Interviewer: The target is a bacterial TetR family transcriptional regulator: MRLRGQKTTYHHGDLRRGLMEAAMTLIDIRGRHALTMREAARRAGVSEAAPYRHFANLDELLGAVAIEGYEILIDDLEAVGSAKAVRETYLAFARDFPGRYELMFGRLGDRKSATKRKRLAAEVAELTERAGGLAALHGEASLALAGLTP

The starting nanobody is: QVQLVESGGGLVQAGGSLRLSCAASRRDFSKLYFAWFRQAPGKEREFVAKIGRGGRLITYGDSVKGRFTISRDNAEYLVYLQMDSLKPEDTAVYYCAAPTRNYGGTGPESFDYWGQGTQVTVSS

In silico complex, binder last:
């Protein structure tokens, strides 16, 4: 059980993945502002110094989380075949993972991941063309997340 | 309530191959991420592989990379684990598992649904 201050069980030999899992979960529950390198370490059950072996700073961790968010969304979109199902899948991702969704489409300082993030965003745009396109779906998702749709 | 049923286990010689299958209910299959775990006697469950809904997002455990292949057939509602170049240390009960919330980590605590397992025994 991973509730309020409890440590996530870290699997031996995979600290990088443990940090990613902790970060994604925290961001979706409490937003990106709750994430620090210290909090990621605490949730992964490691020393405050250990995350720096894998990520130079918070921006690198955020960039990695955004990349994984894109890869998950792309994989989900590839699982369905109709324009209706693509639209539903996209909107469900945003609704179910609001923090990582906002991170993926927000401003990120991590230059190391920028080229890959741009490429993955273009792939999402291609997969959503038959469902009205990325801009339309992003607008709809953003309005829904802000509580501005009926 | 997701039901997972593994099959395809058995006895095989070292160096041989075996393919495991995991069946899931039709209603839930396309919504699920799947994983394989294994447990040898006296050891903790070990992550083997996981696969995303579209079948391209794949993670392998270090001990099986290059020898095992996870895949899914969304039309037949099956997940597979192709195990090649089998070694005696691959002997274990193999479990199919699924989470409810995300593609997530590789720990057993990330997975809410488990099959009953299928025995794989690799002899010298």
């Amino acid at each position: 059980m991973r509730l309020r201050g409890q440590k996530t069980t870290y699997h031996h030999g995979d600290l990088r993945r443990g940090l990613m899992e902790a970060a994604m979960t925290l961001i979706d529950i409490r937003g990106r502002h709750a994430l620090t390198m210290r909090e990621a370490a605490r949730r992964a059950g490691v020393s405050e110094a250990a995350p720096y072996r894998h990520f130079a700073n918070l921006d690198e961790l955020l960039g990695a989380v955004a990349i994984e968010g894109y890869e998950i969304l792309i994989d989900d979109l590839e699982a369905v075949g109709s324009a209706k199902a693509v639209r539903e899948t996209y909107l469900a991702f945003a609704r179910d993972f609001p923090g990582r969704y906002e991170l993926m489409f927000g401003r990120l300082g991590d230059r190391k991941s920028a080229t890959k993030r741009k490429r993955l965003a273009a792939e999402v745009a291609e997969l959503t063309e038959r469902a009205g396109g990325l801009a339309a779906l992003h607008g709809e998702a953003s309005l829904a997340l802000a509580g501005l749709t009926p | 309530q997701v039901q997972l049923v593994e099959s395809g286990g058995g006895l095989v010689q070292a160096g041989g191959s075996l393919r495991l299958s995991c069946a899931a209910s039709r209603r839930d299959f396309s919504k699920l991420y799947f994983a394989w775990f294994r447990q040898a006697p006296g050891k903790e469950r070990e992550f083997v592989a996981k696969i995303g809904r579209g079948g391209r997002l794949i993670t392998y455990g270090d001990s099986v990379k290059g020898r095992f292949t996870i895949s899914r057939d969304n039309a037949e509602y099956l997940v597979y684990l192709q195990m090649d170049s089998l070694k005696p240390e691959d002997t274990a009960v193999y479990y199919c598992a699924a989470p409810t919330r995300n593609y997530g980590g590789t720990g057993p605590e990330s997975f809410d649904y488990w099959g009953q397992g299928t025995q794989v025994t690799v002899s010298s």

Designer: All structures and binding outcomes here are computed predictions, not measurements.

Interviewer: Assuming the nanobody's G54A/L57T variant were built, would it bind better than the starting design?

Designer: Most likely, yes, so it becomes the parent. Both CDR2 positions keep their backbone hydrogen bonds to target D75. Alanine adds a methyl group that rests against target D75, E78 and A79, while threonine preserves leucine's packing and adds a hydrogen bond to D75. The pose shifts, and binder R56 gains a salt bridge to target E71. Either change could be responsible.

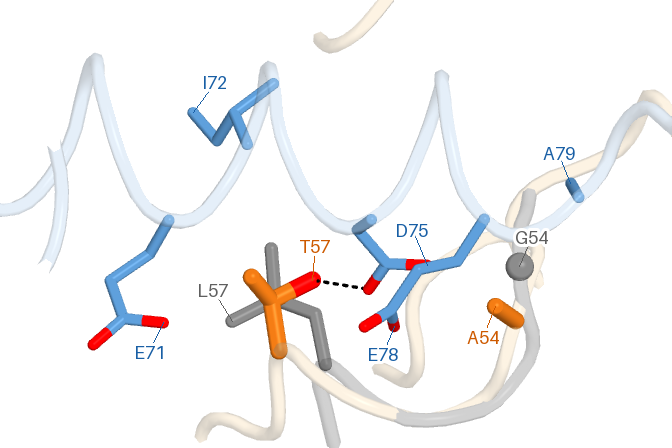
G54A/L57T, with old side chains gray, new ones orange, and target E71, I72, D75, E78 and A79 blue. Here and below, any dashes link polar atoms that lie close in one sampled model; the text follows the consensus of the predictions, so the two can differ.

Interviewer: Where does R53K/A54K land relative to the parent?

Designer: Far below it, with no reliable binding pose predicted. In the parent, binder R53 forms a salt bridge with target D76, and binder A54 sits against the same helix. Lysine might miss arginine's geometry at 53 or crowd the helix at 54, despite the acidic surroundings.

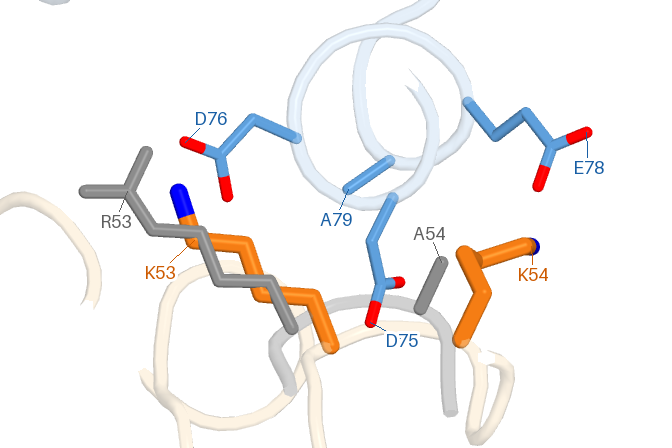
R53K/A54K beside target D75, D76, E78 and A79.

Interviewer: Does A54P/Y103F sacrifice binding strength?

Designer: Yes, the predicted loss is large, and the binder's placement becomes uncertain. Proline constrains the backbone and lacks an amide hydrogen, which could disrupt bonding to target D75. In CDR3, phenylalanine lacks the hydroxyl that presumably links Y103 to target E68. Either could do the damage.

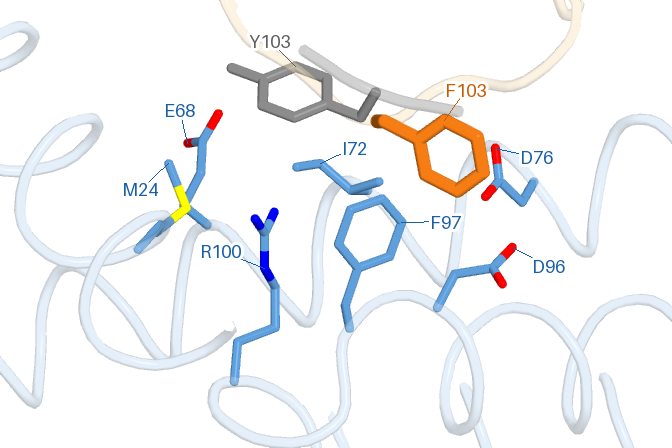
Y103F with target residues including E68, I72, F97 and R100.

Interviewer: Claim: R56M and the parent bind about equally. True or false?

Designer: False; the variant is predicted to bind far worse, with no dependable pose. Binder R56 reaches from CDR2 to form salt bridges with target E71, E78 and E123, and lies against I74 and D75. Methionine is long but uncharged, which suggests that packing alone cannot satisfy this acidic patch.

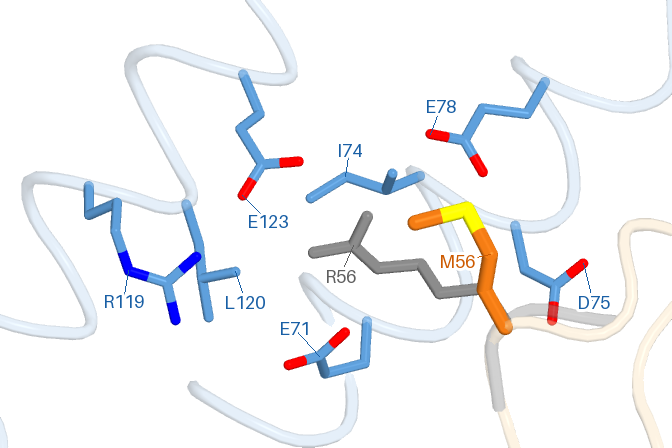
R56M overlaid on the parent's pose, near target E71, E78 and E123.

Interviewer: If D28T were built, would it beat the parent?

Designer: Probably not; they are predicted to be even, and the parent stays. Neither residue at this CDR1 position makes lasting contact with the target, which may be why removing the charge matters little.

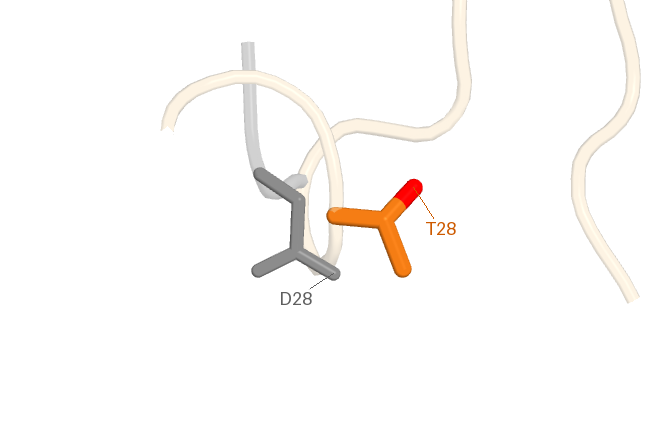
D28T, with no target residue close enough to draw.

Interviewer: Where does G55T/T59S land against the parent?

Designer: Below it in predicted binding. Before and after, these CDR2 positions only graze the target, 55 at D75 and 59 at R17. But the pose shifts: binder R53 loses its salt bridge to target D76, and binder A54 loses packing against target D75 and E78. Replacing a flexible glycine may distort the loop, though T59S could also contribute.

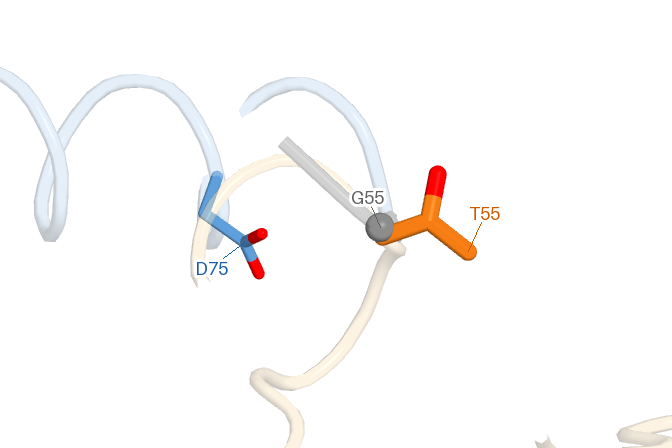
G55T beside target D75.

Interviewer: Does G55P/N102D cost binding strength?

Designer: Yes, a great deal in the prediction, and no convincing pose emerges. Proline may force an unsuitable turn in CDR2 beside target D75. In CDR3, N102 rests on target F97, where aspartate would put a charge against an aromatic ring. This trial cannot separate those effects.

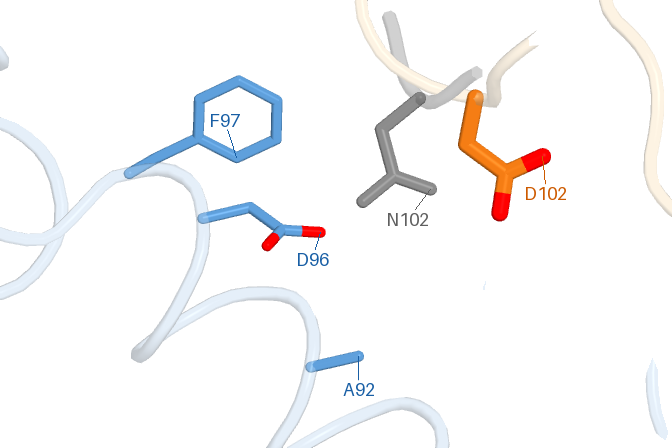
N102D overlaid on the parent's pose, near target A92, D96 and F97.

Interviewer: True or false: D28T/P99T and the parent bind about equally?

Designer: False; the variant is predicted to bind better, and both changes carry forward. Neither position steadily touches the target, before or after. Elsewhere, binder Y103 gains a backbone hydrogen bond to target R100, while binder T57 and Y103 lose packing against target I72. Since D28T alone is neutral, P99T is the likelier cause, perhaps by letting CDR3 rearrange.

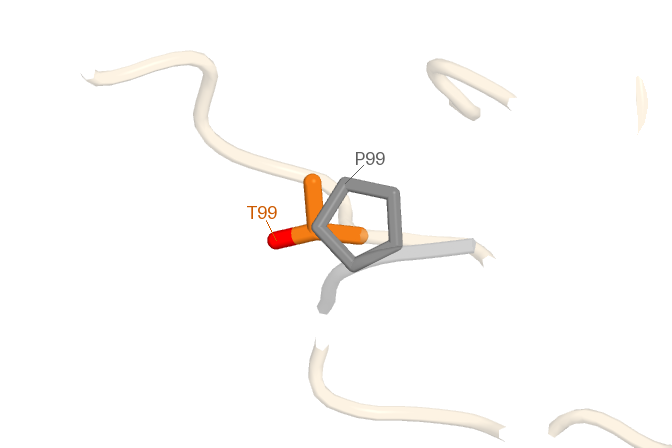
P99T, with no target residue close enough to draw.

Interviewer: Assuming R56I/D112E were built, would it outperform this parent?

Designer: Probably not; it is predicted to fall far short, without a settled pose. Isoleucine cannot replace arginine's salt bridges to the acidic patch, echoing R56M. In CDR3, D112 pairs with target R4; glutamate keeps that charge with a longer reach, but its own effect is unknown.

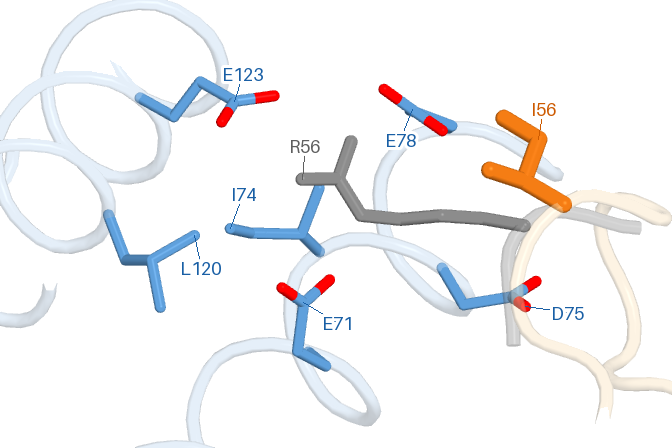
R56I overlaid on the parent's pose, near target E71, E78 and E123.

Interviewer: Where does R53K/A54L stand relative to the parent?

Designer: Far below it in the predictions, with no trustworthy placement. Leucine may be too bulky where alanine fits against target D75, E78 and A79. However, R53K accompanies both this change and A54K, so disturbing the salt bridge to target D76 could equally explain both results.

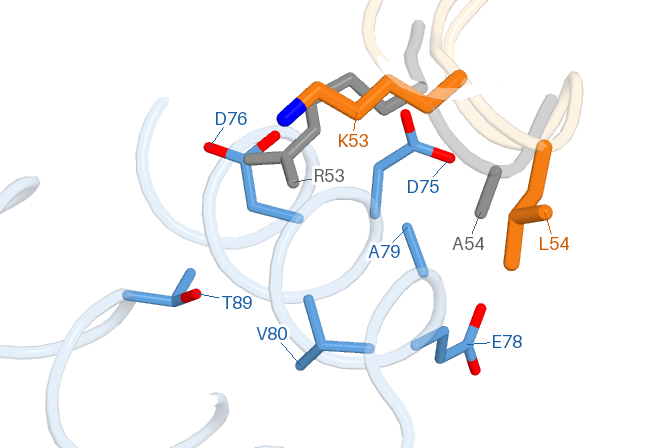
R53K/A54L with target residues including D75, D76, E78 and A79.

Interviewer: Does Y33W/G105V sacrifice binding strength?

Designer: No, predicted strength is preserved, though the parent stays. In CDR1, tryptophan keeps tyrosine's hydrogen bond to target D76 and adds packing against I72. In CDR3, valine leans on target E21, which glycine only brushes. The contacts don't explain why this extra packing brings no gain.

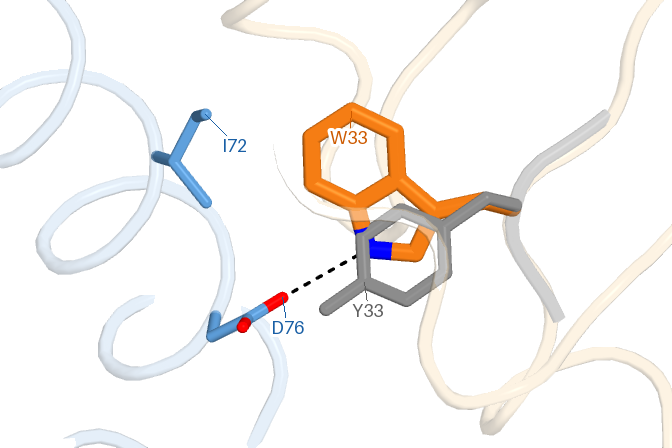
Y33W beside target I72 and D76.

Interviewer: Claim: Y33F/R56G binds about as well as the parent. True or false?

Designer: False; it is expected to bind far worse, and its pose is unresolved. Phenylalanine lacks the hydroxyl for bonding to target D76, and glycine removes the whole side chain that engages target E71, E78 and E123. Given R56M, losing arginine could be enough.

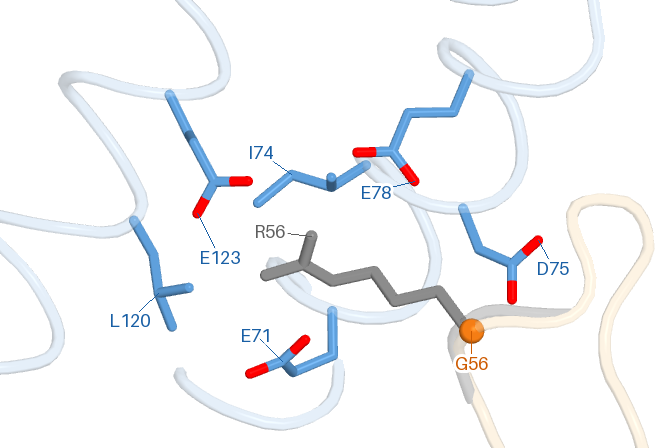
R56G overlaid on the parent's pose, near target E71, E78 and E123.

Interviewer: Would Y33R/R56I, if built, beat the parent?

Designer: Probably not; predicted binding is far weaker, with no clear pose. Arginine at 33 could in principle pair with target D76, tyrosine's hydrogen-bond partner. Apparently, though, a positive charge there cannot make up for the salt bridges removed at 56.

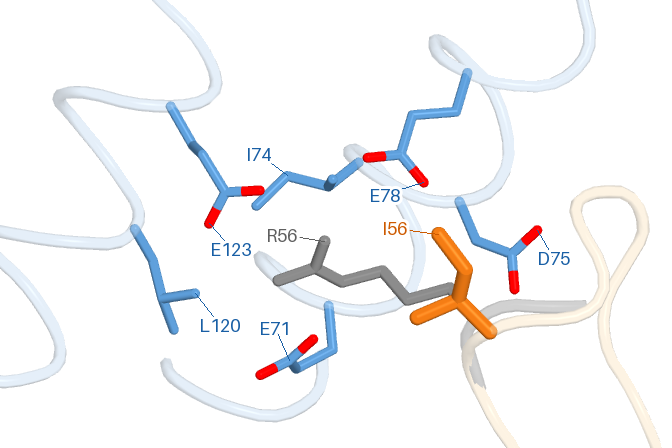
R56I overlaid on the parent's pose, near target E71, D75, E78 and E123.

Interviewer: Where does S110Y land relative to the parent?

Designer: Above it in predicted binding, so it is kept. Serine at this CDR3 position hardly reaches target R4, whereas tyrosine hydrogen-bonds to target T25. The longer side chain seems to bridge a gap, and the gain comes even though binder R53 loses its salt bridge to target D76.

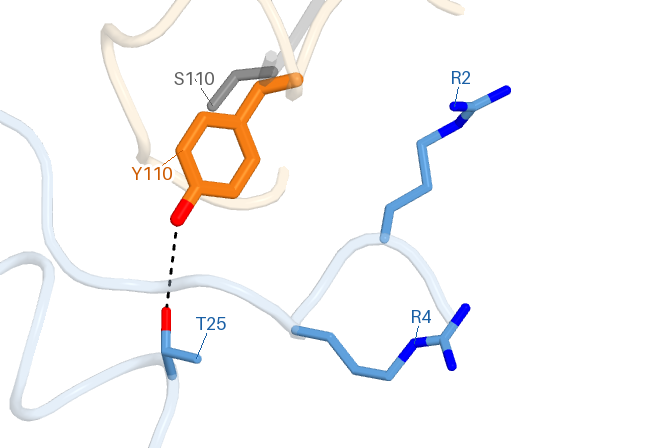
S110Y beside target R2, R4 and T25.

Interviewer: Does N102S/G105V give up binding strength?

Designer: No, predicted strength improves, and both CDR3 changes are kept. In the parent, binder N102 rests against target I72. The smaller serine instead hydrogen-bonds to target D76, touches F97 and makes a backbone hydrogen bond to R100. Valine adds packing against target E21, and binder R53 regains its salt bridge. The earlier tie for Y33W/G105V hints that serine matters, but neither change appears alone.

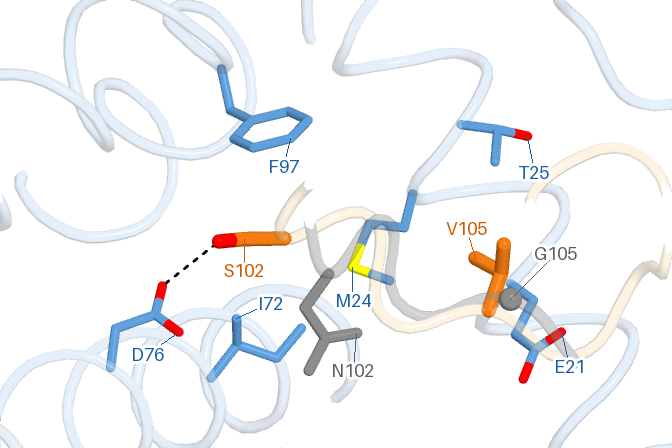
N102S/G105V with target residues including E21, I72, D76 and F97.

Interviewer: Which design is best overall?

Designer: The one carrying D28T/G54A/L57T/P99T/N102S/G105V/S110Y. It is predicted to bind far better than the start, with a confidently modelled interface: QVQLVESGGGLVQAGGSLRLSCAASRRTFSKLYFAWFRQAPGKEREFVAKIGRAGRTITYGDSVKGRFTISRDNAEYLVYLQMDSLKPEDTAVYYCAATTRSYGVTGPEYFDYWGQGTQVTVSS

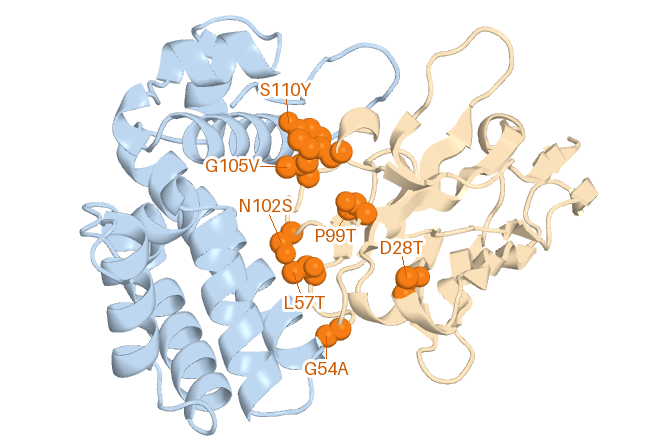
The whole final complex, with the target pale blue, the binder pale orange, and side chains that differ from the start as orange spheres.

Interviewer: What does this target want from a binder?

Designer: The predictions favor a CDR2 that grips the target's acidic helix, with backbone hydrogen bonds converging on target D75. The clearest preference is arginine at binder 56, facing target E71, E78 and E123. Around it, the best design has arginine at 53 for target D76, a small alanine at 54, glycine at 55 and a hydrogen-bonding threonine at 57. In CDR1, an aromatic hydrogen-bond donor at 33 appears to suit target D76.

In CDR3, they favor tyrosine at 110, which ends up against target R4 and T25 and bonded to the backbone of G5. Small, polar serine at 102, valine at 105 and threonine at 99 have support only from paired changes. Binder Y103 and D112 also engage target R4, and binder T106 hydrogen-bonds to target E21.

The predictions argue most directly against replacing binder R56. Less certainly, because the changes come in pairs, they disfavor proline at 54 or 55, threonine at 55, and lysine at 53 combined with a bulky residue at 54.